# Shaping a minibinder against a nucleotidyltransferase

The target was a nucleotidyltransferase, or possibly one domain of it. Its binding site was largely helical, with aliphatic and aromatic side chains lying among charged ones.

Target sequence: MREPQKKVKDILLAIEAIERYQHLSREDYEDNELVQVWFLRHLQIIGEATRTLPQDIRDLAPEVPWSKIIGMRTILVHLYFEIDLDIVWEAVQVDIPNLKPQIVELLTQLGEVAIDE

Starting minibinder, 68 residues: SERERRKRELIRALAKDNQAKDMGLMDREDLEELRETIKELRELVESEINKEIVDEFLADVEAALAAQ

The two are predicted to dock like this:
């Protein structure tokens, strides 16, 4: 698999990890620090994979808010001792569902252009 | 309770290492310490969701150790 395809697949895998617990109520999420840590980990994975994705690949999916996703990693790392539960929840419940179809489409486009190894 | 306090301590330790460091960049001693933290946490969590999460973190640490 070519390097950009692998990074985009890693983004998709992290999205799917978030979806596993996306059904929890806001109250359940607020009461479970491990779920909060799980969401934070996979949001960070998404941000890092996005940061290292070449610009020409990001240009294939211009509707994706790439700058917001990259910036989210910086905000999440800065808040070690005080996680902003609203920012994380909105990312999980709004940003991730909006992102997923764009990532699936991008991965499909990369498969049509690139020879899979 | 003492059990709940210990569980919270271990979750916060996991969160600090997970957010501050890429596991692929941790040295072996740090990964081994993280593995022991996760193993102790596994003994304390009760819900099925939390057991699944802890097992996934443990699998990640074991994979990173194997890559050393």
């Amino acid at each position: 698999m070519r390097e950009p395809q692998k990074k985009v697949k890693d983004i998709l895998l992290a999205i799917e990890a978030i979806e596993r617990y996306q059904h929890l109520s806001r109250e359940d999420y607020e009461d479970n620090e491990l779920v909060q840590v799980w969401f934070l980990r996979h949001l960070q994975i998404i941000g890092e994979a996005t940061r290292t994705l070449p610009q020409d690949i990001r240009d294939l999916a211009p509707e994706v808010p790439w700058s917001k996703i990259i910036g989210m990693r910086t905000i999440l790392v800065h808040l070690y001792f005080e996680i902003d539960l609203d920012i994380v929840w909105e990312a999980v419940q709004v940003d991730i569902p909006n992102l997923k179809p764009q990532i699936v489409e991008l991965l499909t486009q990369l498969g049509e252009v690139a020879i899979d190894e | 309770s003492e059990r709940e306090r210990r569980k919270r301590e271990l979750i916060r330790a996991l969160a600090k290492d997970n957010q501050a460091k890429d596991m692929g960049l941790m040295d072996r001693e740090d990964l081994e310490e993280l593995r022991e933290t996760i193993k102790e946490l596994r003994e304390l969590v009760e819900s099925e969701i939390n057991k699944e999460i802890v097992d996934e973190f443990l699998a990640d640490v074991e994979a990173a150790l194997a890559a050393q």

The binder engaged mainly through helices 1 and 3. Helix 1 ran past target E33, L34, V37 and R41, while helix 3 covered target Y21, L34, V35 and W38 and also reached R41. All structures and binding changes described here were computed by prediction, and none was measured in the lab. Each step mutated the best design so far, called the parent.

## 1. R8->N + I53->Y

Binder R8, on helix 1, only grazed target E33, whereas I53, on helix 3, sat against target Y21, L34, V35 and W38. The pair came out far behind in the prediction and was dropped. No reliable pose emerged. Tyrosine may have been too bulky for that patch, though the two effects could not be separated.

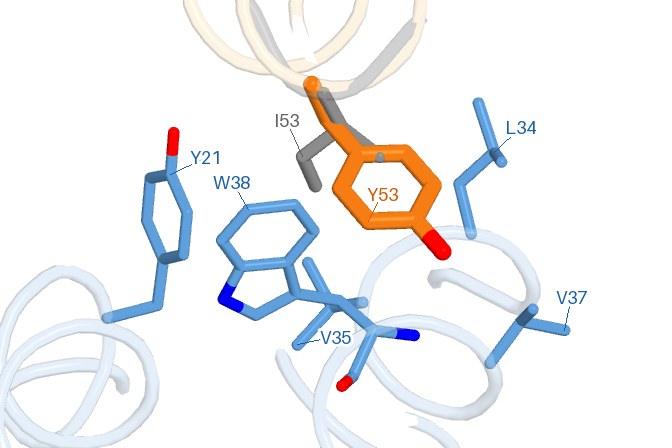
I53->Y overlaid on the parent's pose near target Y21, L34, V35 and W38, with the old side chain gray, the new orange and target residues blue. Here and below, any dashes link polar atoms that lie close in one sampled model; the text follows the consensus of the predictions, so the two can differ.

## 2. R8->V + I49->V

Binder R8 lay at the edge of target E33, and I49, on helix 3, rested on target Y21. The predicted loss was large, so the parent stayed. The binder could not be placed with confidence. Valine is one carbon shorter than isoleucine and may have covered the ring less well, but losing the arginine could also have mattered.

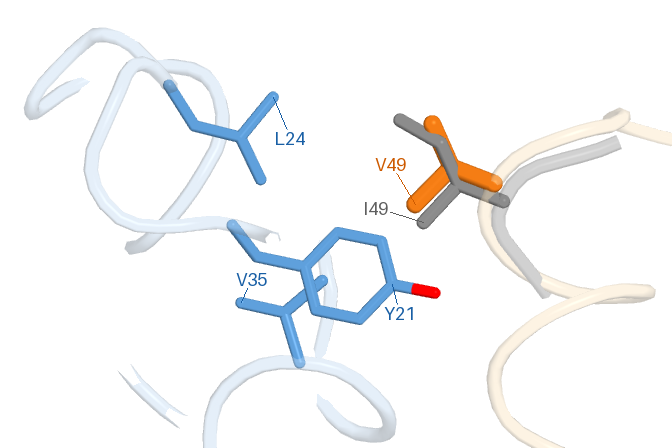
I49->V beside target Y21, L24 and V35.

## 3. R8->K + I49->S

The same binder residues changed, R8 near target E33 and I49 against target Y21. These mutations were expected to hurt badly and were not kept. Again there was no dependable pose. Because lysine preserved the positive charge, suspicion fell on the small, polar serine, without proof.

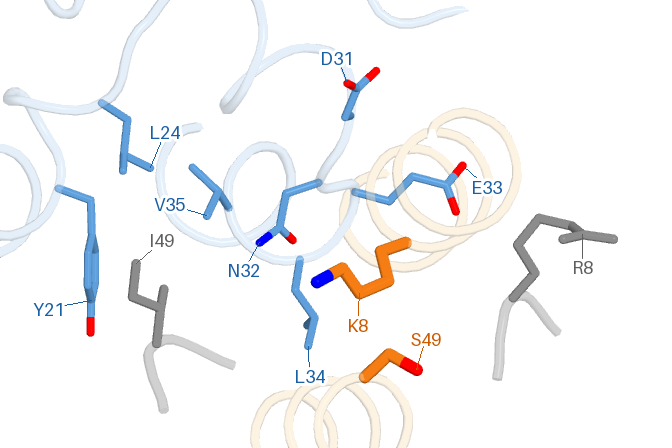
R8->K + I49->S overlaid on the parent's pose near target Y21, L24 and E33.

## 4. N50->Y + I53->L

On binder helix 3, N50 hydrogen-bonded to target N32 and leaned on target L34, next to I53 in its hydrophobic patch. The variant fell far behind the parent in the prediction and was set aside. Its placement was uncertain. A lost hydrogen bond, the added ring or leucine's different branching could each have been responsible.

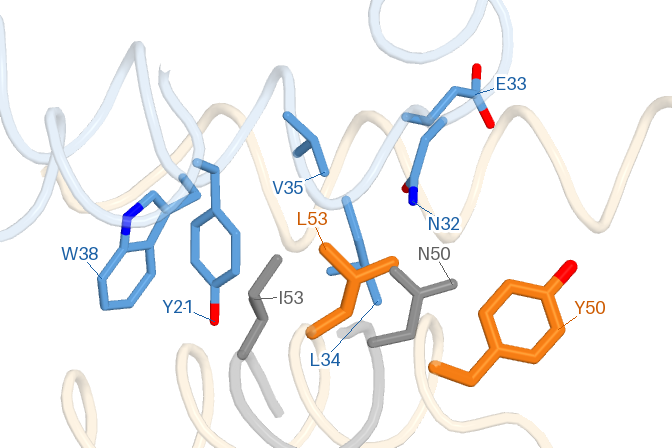
N50->Y + I53->L overlaid on the parent's pose near target Y21, N32, L34 and W38.

## 5. L14->E + E56->K

Binder L14, on helix 1, brushed target L34, and E56, on helix 3, lay against target W38. The pair was predicted to impair binding severely and was discarded. No convincing complex formed. Plausibly, a carboxylate suited the greasy surface poorly, or lysine was repelled by nearby target R20.

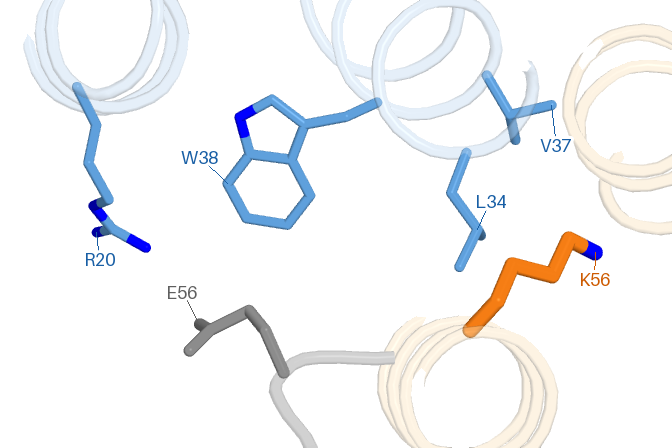
E56->K overlaid on the parent's pose near target R20 and W38.

## 6. N18->I + V45->M

Binder N18, on helix 1, lay against target R41 and hydrogen-bonded to it, while V45, in a loop, skimmed target L34. The result was a predicted gain, and both mutations entered the parent. I18 still rested on R41, without the hydrogen bond, and M45 remained marginal. Nonpolar contact with the arginine's aliphatic stem may have helped, but neither mutation was tested alone.

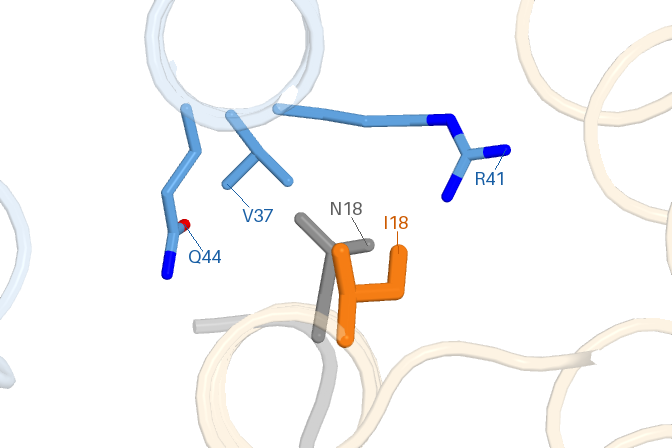
N18->I beside target V37, R41 and Q44.

## 7. L41->K

In the new parent, binder L41, on helix 2, made only light contact with target L34. Lysine brought a large predicted loss, and leucine stayed. The variant had no trustworthy pose. So light a contact hardly explained this; perhaps the leucine supported the binder's own helical packing.

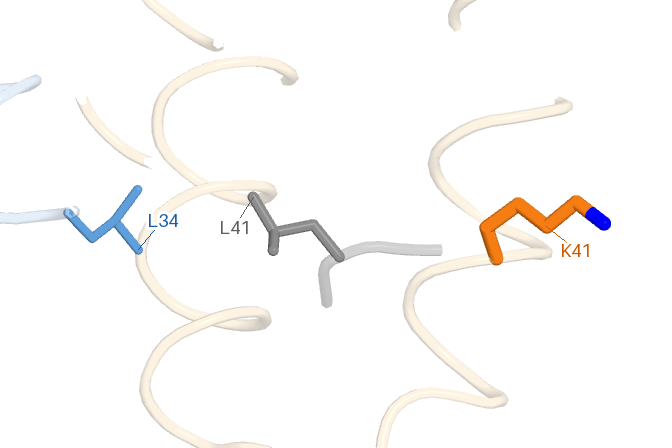
L41->K overlaid on the parent's pose near target L34.

## 8. A15->L + K16->I

On binder helix 1, A15 touched target V37 and K16 touched target F81. The variant came out about level in the prediction and was not adopted. L15 kept V37 and reached target F81 and I83, I16 stayed on F81, and binder M45 settled onto target L34. More hydrophobic contact did not translate into a predicted advantage.

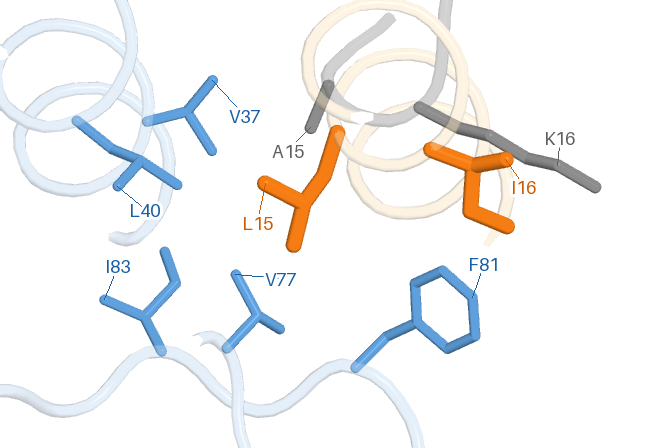
A15->L + K16->I beside target V37, F81 and I83.

## 9. M23->Q

Binder M23, on helix 1, lay against target R41. Glutamine was predicted to improve binding and was carried forward. Q23 made no consistent target contact, but binder D22 now formed a salt bridge with R41. Removing methionine probably made room for that pairing, which seemed to outweigh the approach of positively charged binder K21 to the same arginine.

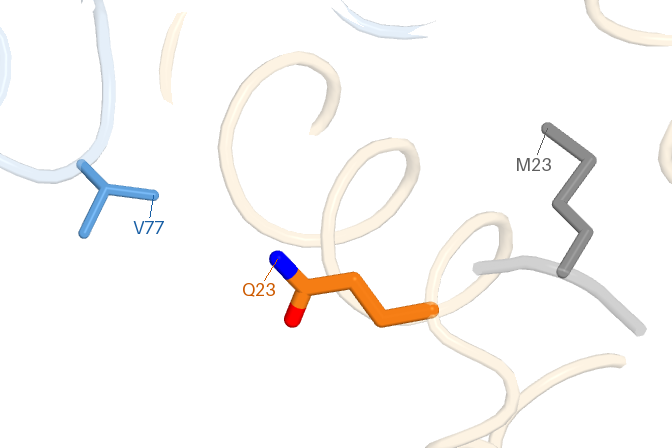
M23->Q near target V77, with the old binder overlaid on the new pose.

## 10. Q23->W

Binder Q23 had no steady partner on the target. Tryptophan came out behind in the prediction, so glutamine remained. W23 pressed against target R41, and the binder's D22 salt bridge disappeared, as did the close approach of K21. Binder L14 gained contact with target V37, and Q19 a hydrogen bond to the backbone of target L76, without compensating. Like methionine, tryptophan appeared to compete with D22 for the arginine.

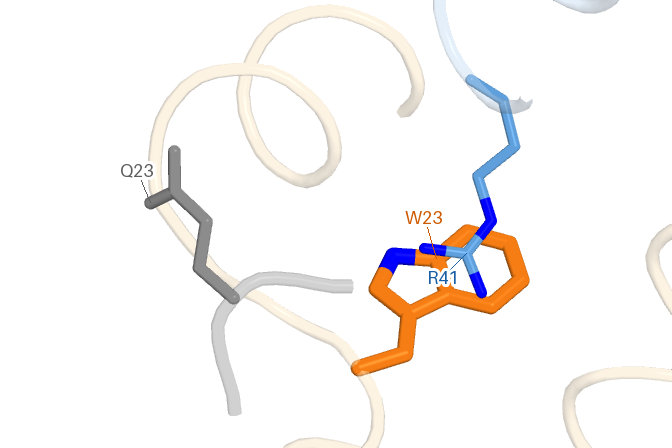
Q23->W near target R41, with the old binder overlaid on the new pose.

## 11. I18->W

Binder I18 rested on target R41. The mutation produced a large predicted loss and was rejected. W18 still lay against R41, so the contacts alone gave no explanation. The broad indole may have crowded an arginine that also served binder D22, F57 and D60.

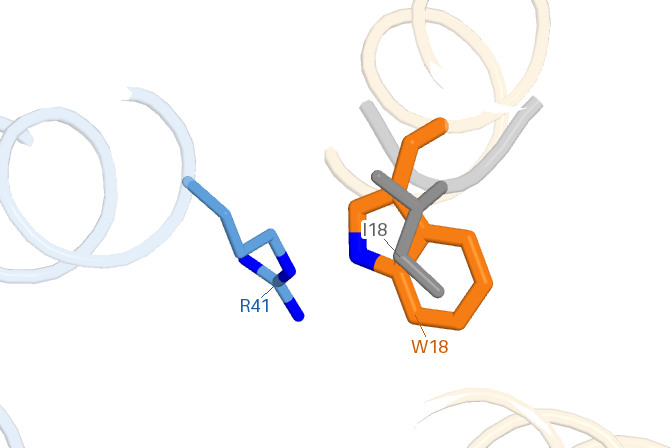
I18->W beside target R41.

## 12. Q19->R

Binder Q19, on helix 1, made glancing contacts with target Q44, L76 and V77. Predicted binding was essentially unchanged, and the parent stood. R19 hydrogen-bonded to Q44, but such a bond at the rim may do little more than replace one to water.

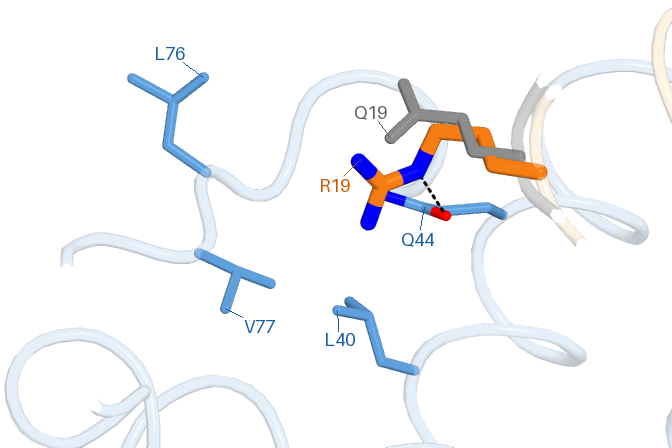
Q19->R beside target Q44, L76 and V77.

## 13. D22->W

Binder D22, on helix 1, held a salt bridge with target R41. Tryptophan was expected to hurt greatly and was not retained. W22 lay against target Q44 and I45 instead. That packing was apparently a poor exchange for the charge pair, consistent with the reading of step 9.

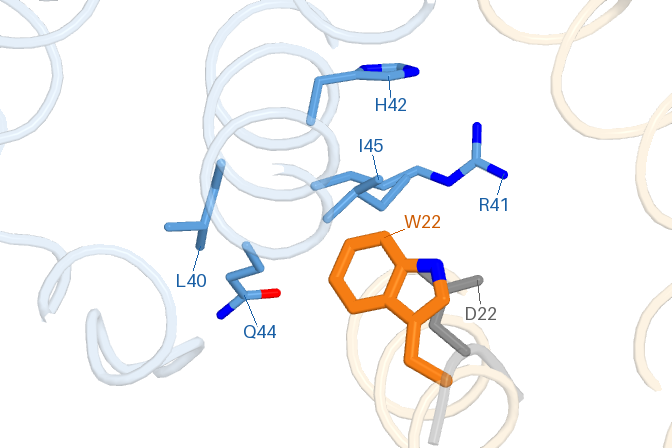
D22->W beside target R41, Q44 and I45.

## 14. Q19->S

Binder Q19 still only skirted target Q44, L76 and V77. Serine left the prediction about where it was, and glutamine was kept. S19 retained just a faint contact with Q44. With both longer and shorter polar residues tolerated, this position probably contributed little.

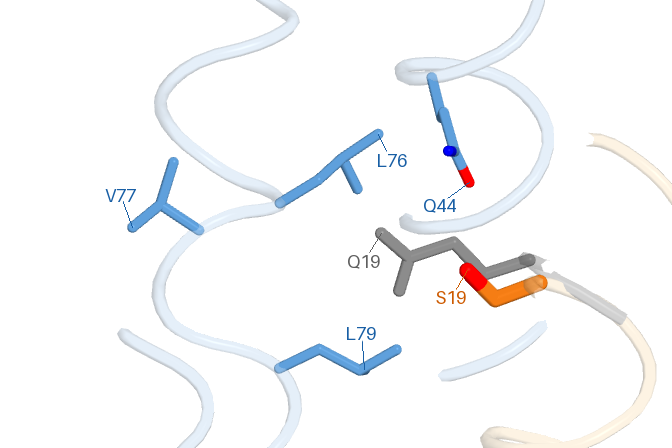
Q19->S beside target Q44, L76 and V77.

## 15. I53->M

Binder I53 nestled among target Y21, L34, V35 and W38. Methionine gave neither a clear predicted gain nor a loss, and the parent was unchanged. M53 reached the same residues, and binder F57 added contact with target L34. A flexible, unbranched chain could presumably adapt to this patch. Whether tyrosine or leucine alone could do so remained open.

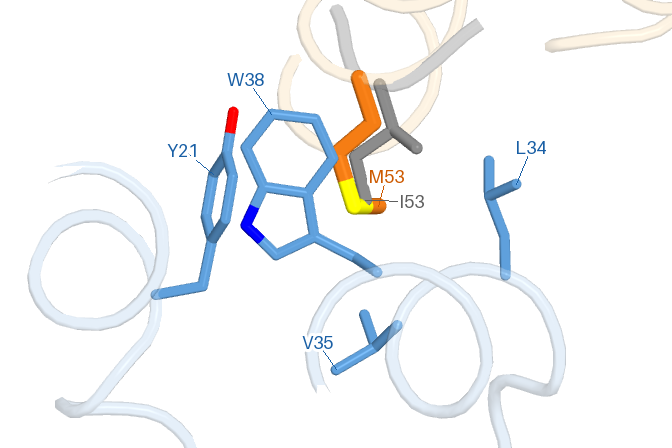
I53->M among target Y21, L34, V35 and W38.

## 16. D22->E

Binder D22 paired its carboxylate with target R41. Glutamate was predicted to impair binding, so aspartate stayed. E22 still formed the salt bridge, so charge alone did not explain the difference. The extra methylene may have worsened the geometry or cost more flexibility on binding.

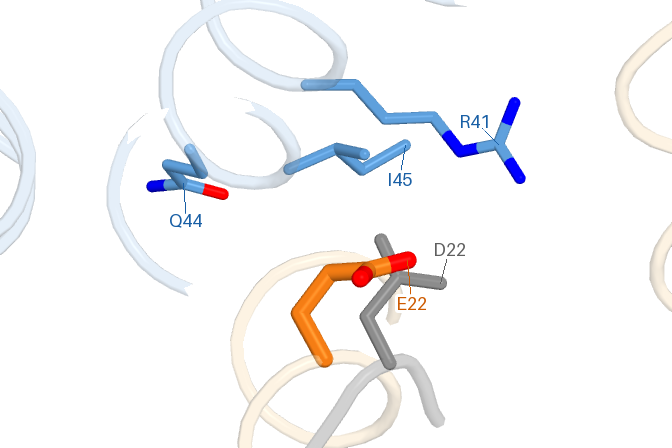
D22->E beside target R41, Q44 and I45.

## 17. R12->V

Binder R12, on helix 1, formed a salt bridge with target E33. The variant roughly matched the parent in the prediction and was not carried forward. Binder V12 and I11 both met target F81, while binder R8 took over the bridge to E33, which likely cushioned the change.

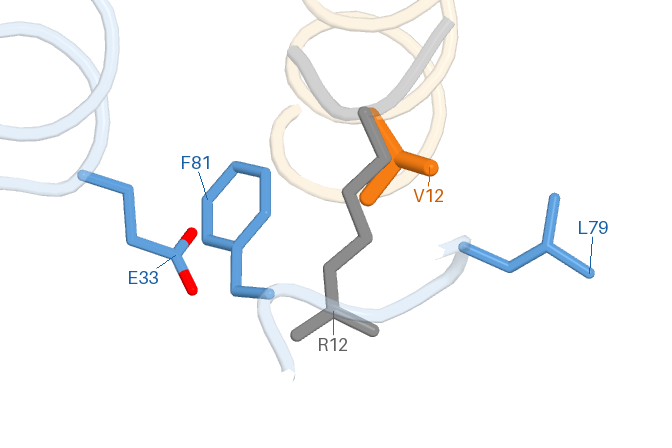
R12->V beside target E33, L79 and F81.

## The design and its interface

The best design came from step 9 and carried N18->I + M23->Q + V45->M. It came out far ahead of the start in the prediction, with a confidently modelled interface.

Final sequence: SERERRKRELIRALAKDIQAKDQGLMDREDLEELRETIKELRELMESEINKEIVDEFLADVEAALAAQ

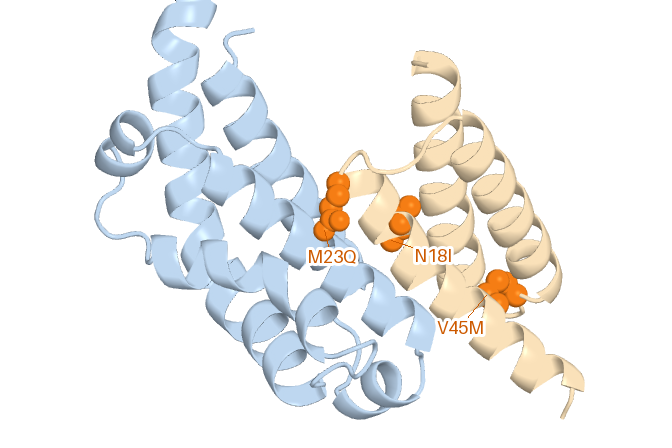
The final complex, with the target pale blue, the binder pale orange and side chains that differ from the start as orange spheres.

The predictions favored hydrophobic cover for target Y21, L34, V35, V37 and W38, supplied by binder I11, A15, I49, F57 and isoleucine or methionine at 53. Polar pairs framed that cover: binder N50 with target N32, E52 with target Y21, E56 with target R20, and a helix 1 arginine with target E33.

Around target R41, they favored salt bridges from binder D22 and D60, with aspartate preferred to glutamate at 22, a medium-sized side chain such as isoleucine at 18, and a polar residue at 23 that stayed out of the way. Binder position 19 was permissive, and extra hydrophobic contact from 15 and 16 earned nothing evident.

The predictions argued against tryptophan at binder 18, 22 or 23 and lysine at 41. Less certainly, because these came only in pairs, they also disfavored replacing binder R8, shrinking I49, tyrosine at 50 or 53, leucine at 53, an acid at 14 and charge reversal at 56.